The target is a HypC/HybG/HupF family hydrogenase formation chaperone from the Patescibacteria group.

Target sequence, whose residues carry no prefix: MCLTIPHKIIRLNDQVAIVKTAKQGEKQVSVAALSDLKIGDWVLVNANIAVQKIDAAEAKEINKMLI

Starting antibody Fv, with heavy (H:) and light (L:) chains each numbered sequentially: VH: QVQLVQSGAEVKKPGSSVKVSCKASGGSFGYYSDGWVRQAPGQGLEWVGSVIPLLGSANYARKFQGRVTITADKSSNIAYMELTSLRFEDTAVYYCARWGYRGSDDDDDDDLELEEVWGQGTTVTVSS VL: QSALTQPPSASGSPGQSVTISCTGTYNDIGRYDTVSWYQQHAGKVPKLMIFEVSRRPSGVPDRFSGSKSGNTASLTVSGLQAEDEADYYCSSLDASGLSDVFGGGTKLTVL

The two are predicted to dock like this:
Amino acid sequence: MCLTIPHKIIRLNDQVAIVKTAKQGEKQVSVAALSDLKIGDWVLVNANIAVQKIDAAEAKEINKMLI
Amino acid sequence: QVQLVQSGAEVKKPGSSVKVSCKASGGSFGYYSDGWVRQAPGQGLEWVGSVIPLLGSANYARKFQGRVTITADKSSNIAYMELTSLRFEDTAVYYCARWGYRGSDDDDDDDLELEEVWGQGTTVTVSS
Amino acid sequence: QSALTQPPSASGSPGQSVTISCTGTYNDIGRYDTVSWYQQHAGKVPKLMIFEVSRRPSGVPDRFSGSKSGNTASLTVSGLQAEDEADYYCSSLDASGLSDVFGGGTKLTVL
């Protein structure tokens, strides 16, 4: 059982995104389960899969709690 | 250190419902998931579902869809699992567990640390 | 019945290495890096040993390692010790990406 962590999309195509967090470097994740994504959007990531789009306010709140 | 303390053992009749609580104490997670896993006597682990209290969303195993509700009360730091229409095969120990990430104090370490805590388990016996 | 297949048992002598397999499909283990491994001693609560295929939580000894190839994940316990005798469960996200599923478990015996 793993917890999903907010990541920001920095590069994107239909199936795959390059994402990052404030503390971690870039990584590649699948976005095949989501739609209507754009660069700059925030997603909850479990390992190598994006499972849910979240808004920037939610991402900011979560990121404050990860410190 | 965070500890998860679950409500006490229950004996229930078929067709009834049970609600198990899981209270966190002794510290805090900021962002975390509360999950529920059960184990029937002599059997393996079975995922029931989980909730992220900050987001309010829950996910359930397909076999429990329609019979299980998992919630969390952020103000009291208590999570709940309610299972309805109980059957004999629902006899099991029900565990809550909490997972959270936090940053390392080491400036050279970019990895988040995973923290994991389990409750002691709640025995639910479905008997006529 | 489990969607993830584990052997029901495994064994080894002290100091040996033992590998426990966990087989799913392309749509879960094959494509997702969400495999976890749990240790459960008799009468005790489970403990997370490996997450994200190969990562160890703080406090787990490095003689526990995880990997995957294709649709099969593996837990390797090297330098086998008596206290490693326990049940081991794999888990992963299922094909939906929203739900977890456990393997059936493997009883590891230390000879």

Every structure and every effect on binding here comes from computational prediction, with nothing measured.

## Mutant 1: H:Tyr31

We begin in CDR-H1 with H:Tyr31→Ser. The tyrosine lies against Leu3, Ile62, Met65 and Leu66 and hydrogen-bonds to the backbone of Thr4.

Predicted affinity falls sharply, and the starting design remains the running best. The mutant cannot be placed reliably on the target, so we have no new contacts to read. Serine keeps a hydroxyl, but it probably lacks the reach and the surface to bridge that hydrophobic cluster.

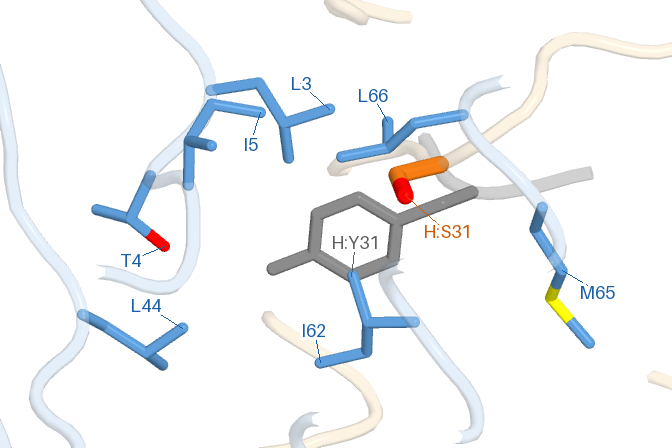
H:Tyr31→Ser laid onto the earlier pose near Leu3, Thr4, Ile62, Met65 and Leu66, with the old side chain gray, the new one orange and target residues blue. Only one of the repeated predictions is pictured each time, with dashes for its possible hydrogen bonds; the text counts only contacts that most of the models share.

## Mutant 2: L:Tyr32 and L:Leu93

Two substitutions come together, L:Tyr32→Val in CDR-L1 and L:Leu93→Phe in CDR-L3. The tyrosine rests on Ile49, while the leucine only grazes Asn46 and Ile49.

This is a better predicted binder, and it becomes the running best. The valine still meets Ile49, and the phenylalanine reaches Val51. The heavy chain shifts too: H:Tyr101 gains a hydrogen bond to the Leu3 backbone, and H:Gly103 loses its backbone bond with Leu66. A ring may cover the hydrophobic strand more fully, though this pair alone cannot tell us which substitution helps.

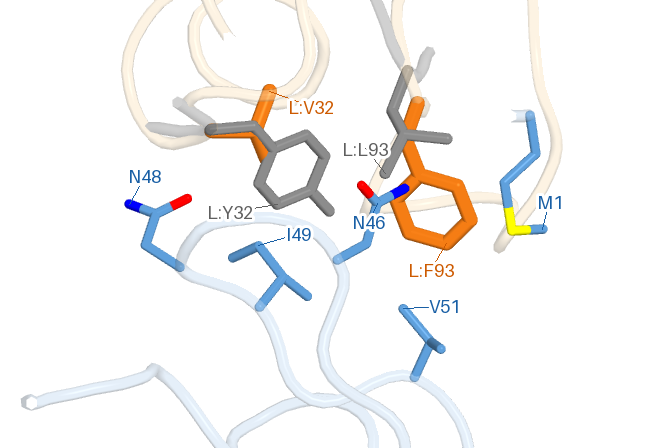
L:Tyr32→Val and L:Leu93→Phe, with Asn46, Ile49 and Val51.

## Mutant 3: H:Ser33

Back in CDR-H1, we have H:Ser33→Gln. The serine makes only glancing contact with Leu3.

Computed binding goes up, and the glutamine is carried forward. It leans on Leu3 and hydrogen-bonds to both the backbone and the side chain of Thr4. Length is the likely advantage, since it brings an amide to polar groups that serine leaves out of reach.

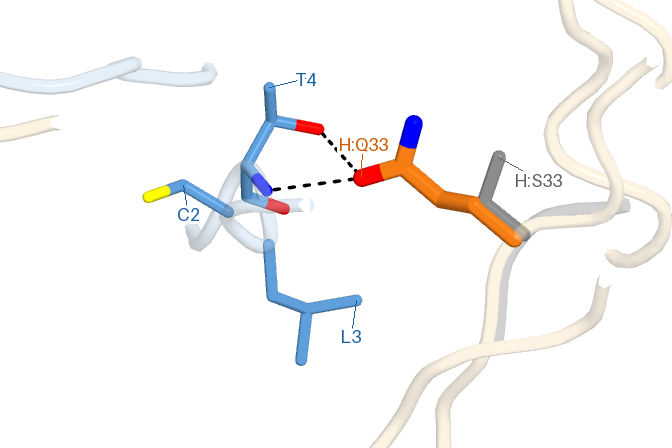
H:Ser33→Gln beside Cys2, Leu3 and Thr4.

## Mutant 4: H:Ile52

Next is H:Ile52→Phe in CDR-H2. In the running best, the isoleucine just brushes Thr4, Leu44 and Gln52.

The mutant underperforms badly in silico and is dropped. The ring does settle against Thr4, but nearby H:Leu54 loses Glu61. Perhaps the extra bulk displaces the loop, although so small a change in contacts hardly explains so large a loss.

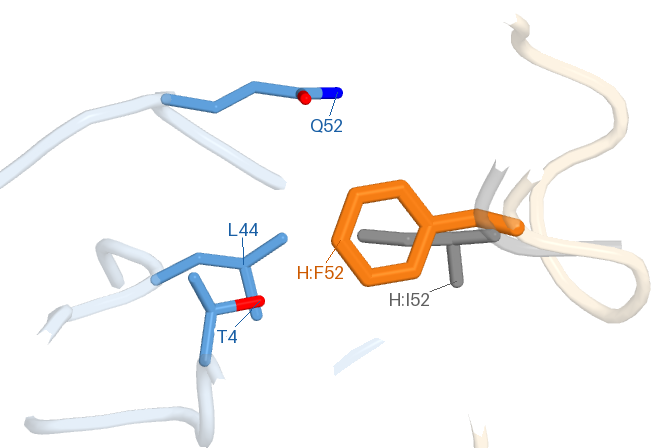
H:Ile52→Phe among Thr4, Leu44 and Gln52.

## Mutant 5: H:Leu54

In the same loop comes H:Leu54→Lys. The leucine sits on the target's C-terminal helix, touching Glu61, Ile62 and Met65.

Predicted affinity is essentially unchanged, so we keep the running best. Lysine holds the same contacts and adds a salt bridge with Glu61. Its aliphatic stem can apparently stand in for leucine, while the ion pair may only repay the cost of pulling its charges away from water.

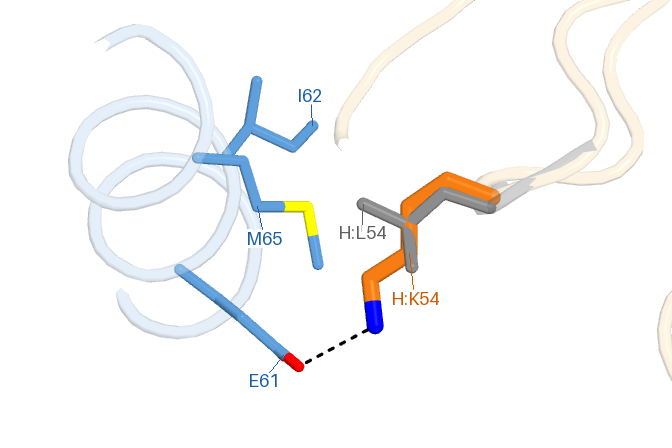
H:Leu54→Lys with Glu61, Ile62 and Met65.

## Mutant 6: H:Trp99 and L:Phe93

Here H:Trp99→Ile in CDR-H3 is paired with L:Phe93→Trp. H:Trp99 touches Met1 and Leu3 and hydrogen-bonds to the Cys2 backbone. L:Phe93 now covers Asn46, Ile49 and Val51.

Computed binding goes down, and neither substitution is kept. The new light-chain tryptophan has the same partners as before. The isoleucine retains only Met1, and H:Tyr31 loses Met65. Isoleucine has neither the indole's breadth nor its hydrogen-bond donor, which makes it the likelier culprit, but the two effects are not separated.

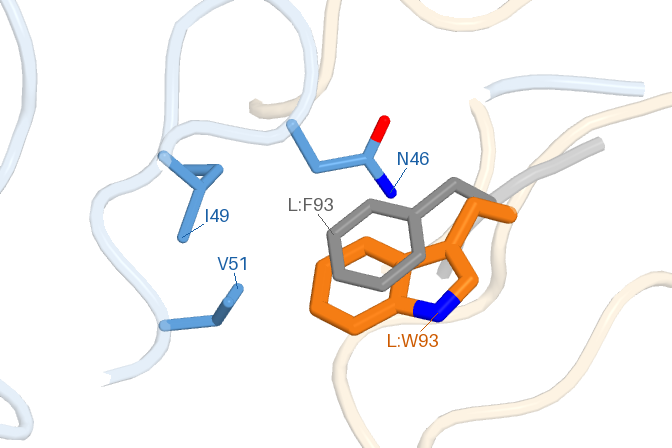
L:Phe93→Trp against Asn46, Ile49 and Val51.

## Mutant 7: H:Leu55

Now consider H:Leu55→Phe in CDR-H2, where the leucine nestles against Glu58 and Ile62 on the helix.

This is a much poorer predicted binder, so leucine stays. Phenylalanine touches the same residues, which leaves the drop unexplained by contacts. One possibility is that a rigid, flat ring fits this spot less well than a branched chain.

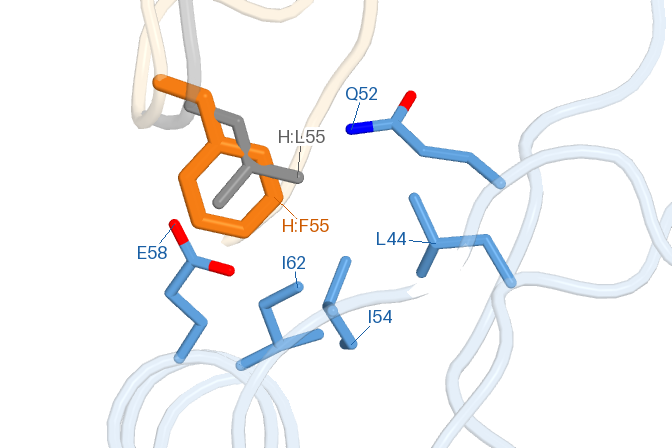
H:Leu55→Phe near Leu44, Ile54, Glu58 and Ile62.

## Mutant 8: H:Leu114

The substitution is H:Leu114→Phe in CDR-H3, at a position with only marginal contact to Met1.

Predicted affinity rises, giving a new running best. The phenylalanine itself still scarcely meets Met1. However, H:Glu116 now lies against that residue, and L:Ser36 hydrogen-bonds to its backbone. The benefit therefore looks indirect, with the ring perhaps shaping the pocket around the target's N-terminus.

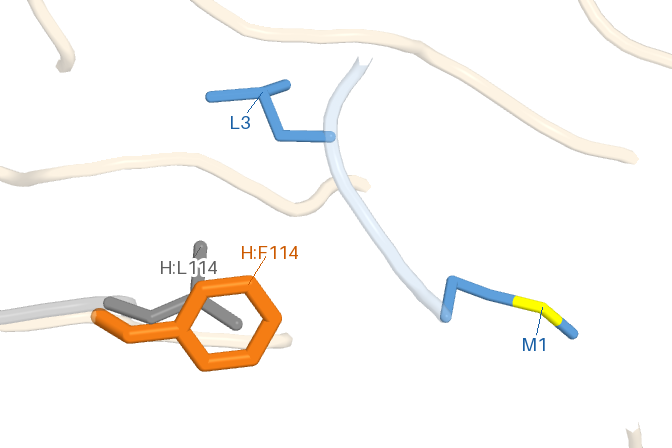
H:Leu114→Phe near Met1 and Leu3.

## Mutant 9: L:Phe93

L:Phe93→Leu restores the starting residue on its own. The phenylalanine spans Asn46, Ile49 and Val51.

Predicted affinity is lower, and we hold on to phenylalanine. Leucine keeps only Asn46. L:Leu98 picks up Val51 and the L:Gly97 backbone bonds to Asn46, but L:Ala95 loses Ile49 and L:Ser36 loses its bond to Met1. This isolates a contribution from the ring, probably through its wider coverage of the strand.

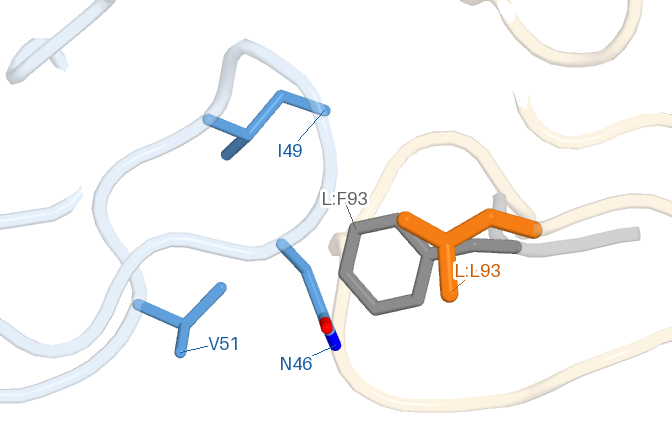
L:Phe93→Leu with Asn46, Ile49 and Val51.

## Mutant 10: H:Ser57

We turn to H:Ser57→Met in CDR-H2. The serine forms a hydrogen bond with Gln52.

Computed binding holds about level, and the running best stands. Methionine gives up that bond and lies along Gln52 and Ile54, while H:Leu55 gains Leu44. The added packing seems to balance the lost polar contact.

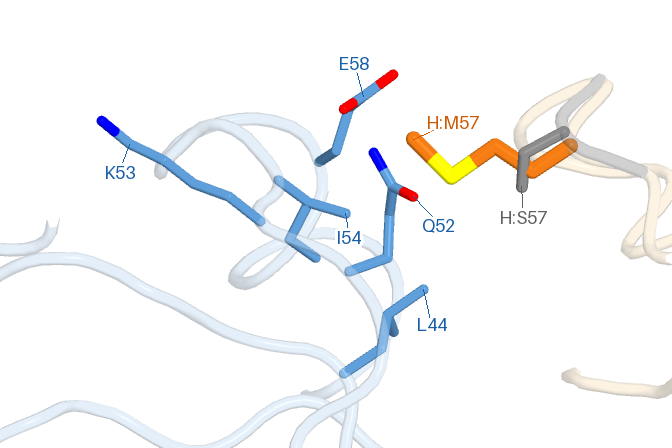
H:Ser57→Met near Leu44, Gln52 and Ile54.

## Mutant 11: L:Thr34

In CDR-L1 we have L:Thr34→Phe. The threonine is tucked against Cys2 and Ala47.

This mutant underperforms in silico and is set aside. The ring keeps those neighbors and adds Met1, but the hydrogen bond from L:Ser36 to the Met1 backbone disappears. Bulk here may nudge the target's N-terminus away from a polar partner.

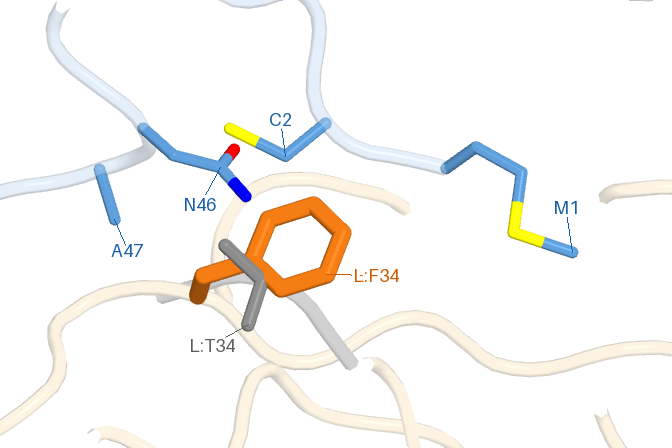
L:Thr34→Phe beside Met1, Cys2 and Ala47.

## Mutant 12: H:Leu112

Next comes H:Leu112→Lys in CDR-H3, where the leucine touches Leu66 at the end of the helix.

Predicted affinity hardly moves, and the substitution is not adopted. Lysine leaves Leu66 and hydrogen-bonds to the backbone of Ile67, the target's last residue. At this edge, a polar contact appears to be worth about as much as a hydrophobic one.

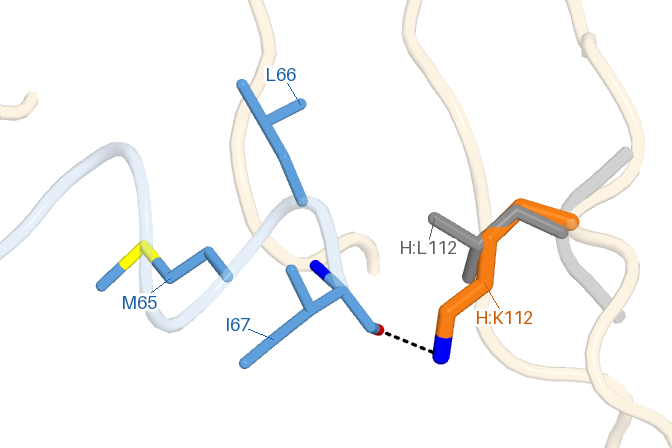
H:Leu112→Lys with Met65, Leu66 and Ile67.

## Mutant 13: H:Asp109

H:Asp109→Asn removes one charge from the acidic stretch of CDR-H3. The aspartate has no lasting partner on the target.

The mutant performs much like the running best in silico, so aspartate remains. Asparagine finds no consistent partner either, which suggests that this charge matters little to the interface.

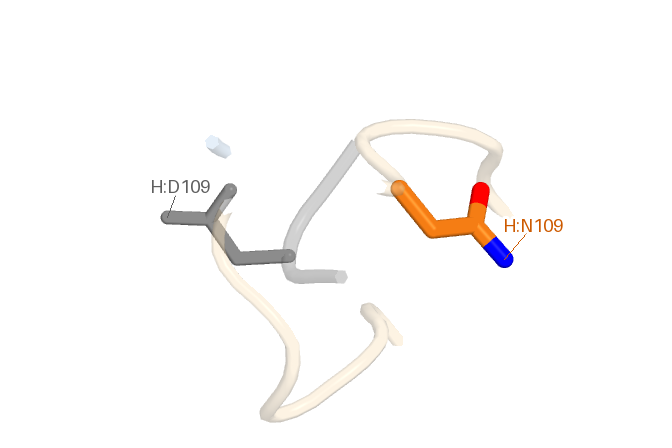
H:Asp109→Asn, with the old binder laid onto the new pose and no target residue close enough to draw.

## Mutant 14: H:Trp99 and H:Leu112

This mutant combines H:Trp99→Met and H:Leu112→Trp. The original tryptophan engages Met1, Leu3 and the Cys2 backbone, and the leucine touches Leu66.

The pair makes a poorer predicted binder and is discarded. The new tryptophan reaches Lys23 as well as Leu66, but methionine keeps only Met1. Among other shifts, H:Trp47 loses Met1 and H:Tyr31 loses Met65. As in mutant 6, removing the indole forfeits Leu3 and the Cys2 bond. That is a plausible shared cause, though both mutants carry a second substitution.

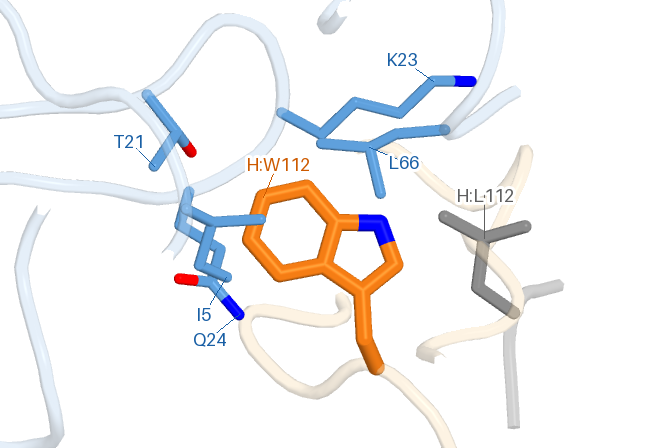
H:Leu112→Trp near Lys23 and Leu66, with the old binder laid onto the new pose.

## Mutant 15: L:Ser36

Now take L:Ser36→Met, at the end of CDR-L1. The serine hydrogen-bonds to the backbone of Met1.

Computed binding goes down steeply, and serine is retained. Methionine presses against Met1 and Cys2 without making that bond. H:Glu116 also loses its packing against Met1, and the L:Arg31 backbone releases Asn48. A long, nonpolar chain probably crowds a site suited to a small hydroxyl.

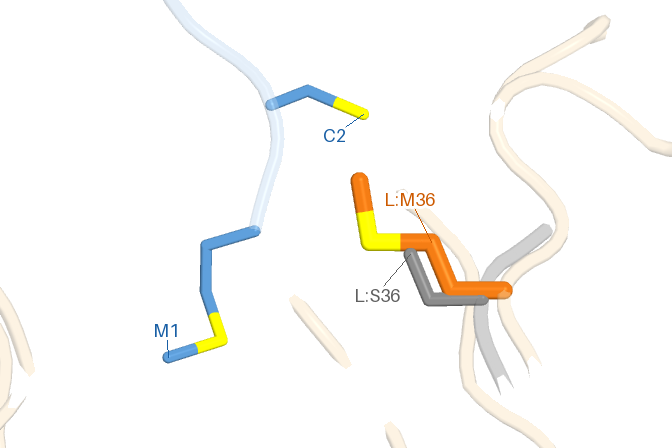
L:Ser36→Met beside Met1 and Cys2.

## Mutant 16: H:Glu116

H:Glu116→Arg reverses a charge in CDR-H3. The glutamate lies against Met1 and hydrogen-bonds to its backbone.

Predicted affinity falls, leaving the running best in place. Arginine makes no persistent contact with the target, and H:Gln33 loses Leu3 and its bond to the Thr4 backbone. Met1 carries the chain's free amino group, so a carboxylate plausibly attracts it where arginine would repel it.

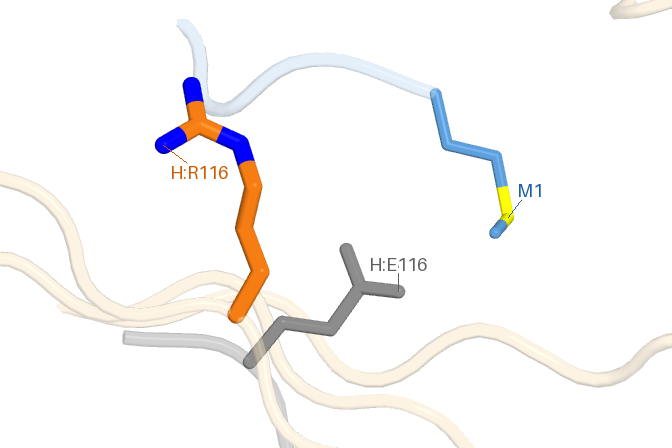
H:Glu116→Arg near Met1.

## Mutant 17: H:Tyr101

Also in CDR-H3 is H:Tyr101→Lys. The tyrosine rests against Leu3.

Here predicted affinity is lower, and tyrosine stays. Lysine moves over to Leu66, and H:Asp107 gains a salt bridge with Lys23. Meanwhile H:Gln33 loses Leu3 and its hydrogen bonding to Thr4. The ring may help hold the target's N-terminal segment where the glutamine can engage it.

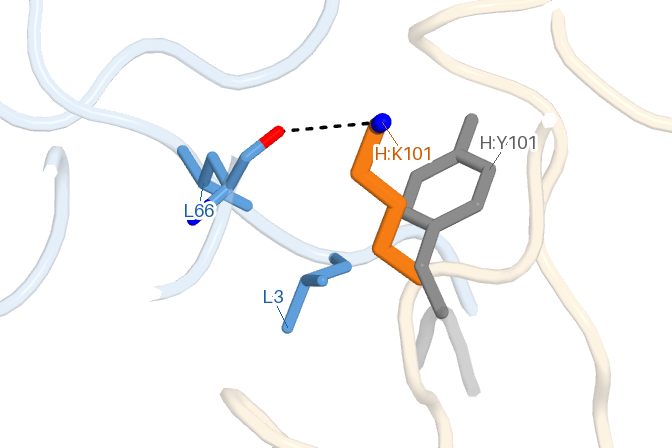
H:Tyr101→Lys with Leu3 and Leu66.

## Mutant 18: H:Leu55

We return to CDR-H2 with H:Leu55→Trp. The leucine contacts Glu58 and Ile62.

The mutant underperforms by a wide margin in silico and is not kept. Tryptophan adds Leu44 and Ile54 to those partners, yet H:Leu112 loses Leu66 and L:Ser36 loses its bond to Met1. Both aromatics tried here fare badly, which suggests that a ring disturbs the fit even when it touches more of the target.

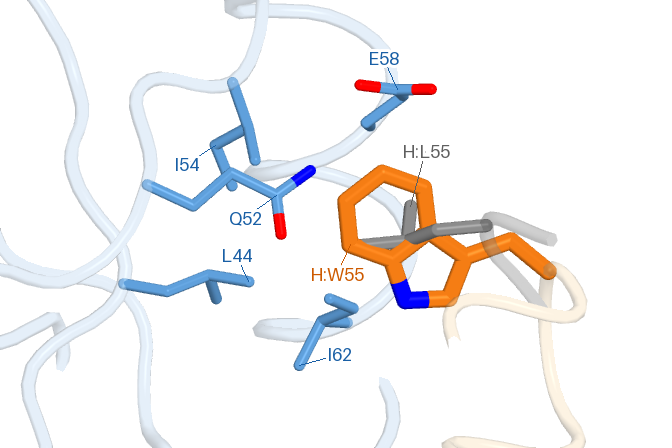
H:Leu55→Trp among Leu44, Ile54, Glu58 and Ile62.

## What the target wants

The best design overall is mutant 8, which carries H:Ser33→Gln, H:Leu114→Phe, L:Tyr32→Val and L:Leu93→Phe. Its predicted affinity is far higher than that of the starting design, with moderate confidence in the modelled interface.

Final sequence: VH: QVQLVQSGAEVKKPGSSVKVSCKASGGSFGYYQDGWVRQAPGQGLEWVGSVIPLLGSANYARKFQGRVTITADKSSNIAYMELTSLRFEDTAVYYCARWGYRGSDDDDDDDLEFEEVWGQGTTVTVSS VL: QSALTQPPSASGSPGQSVTISCTGTYNDIGRVDTVSWYQQHAGKVPKLMIFEVSRRPSGVPDRFSGSKSGNTASLTVSGLQAEDEADYYCSSFDASGLSDVFGGGTKLTVL

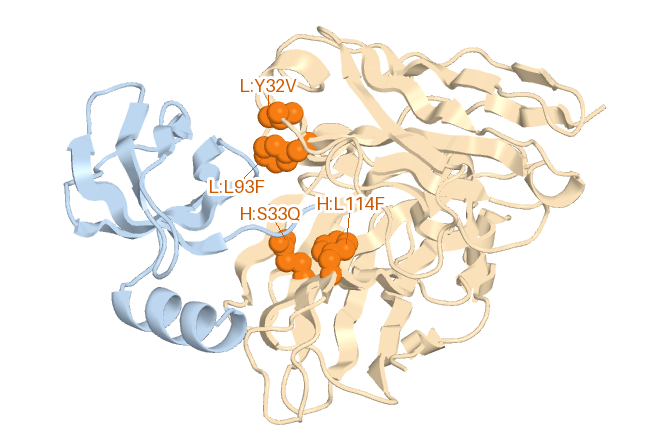
The whole final complex, with the target pale blue, the binder pale orange and side chains that differ from the start as orange spheres.

The predictions favor a binder that encloses the target's N-terminus, from Met1 to Thr4, with both aromatic and polar groups. H:Trp99 and H:Tyr101 cover its hydrophobic side chains, and H:Phe114 seems to help indirectly. Its backbone is best served by a small hydroxyl at L:Ser36, a carboxylate at H:Glu116 and a long amide at H:Gln33.

On either side, the predictions favor well-fitted hydrophobic contact. H:Tyr31 links Leu3 to the helix at Ile62, Met65 and Leu66, and H:Leu55 suits Glu58 and Ile62. L:Phe93 covers the strand at Ile49 and Val51. There is more freedom at H:Leu54, H:Ser57, H:Asp109 and H:Leu112, where single substitutions leave computed binding about the same.

The predictions argue against shrinking H:Tyr31, putting a positive charge in place of H:Tyr101 or H:Glu116, and, less certainly, replacing H:Trp99. They also disfavor added bulk at H:Ile52, H:Leu55, L:Thr34 and L:Ser36. On this target, a larger side chain can touch more residues and still lower predicted affinity, especially when hydrogen bonding to the N-terminus is lost.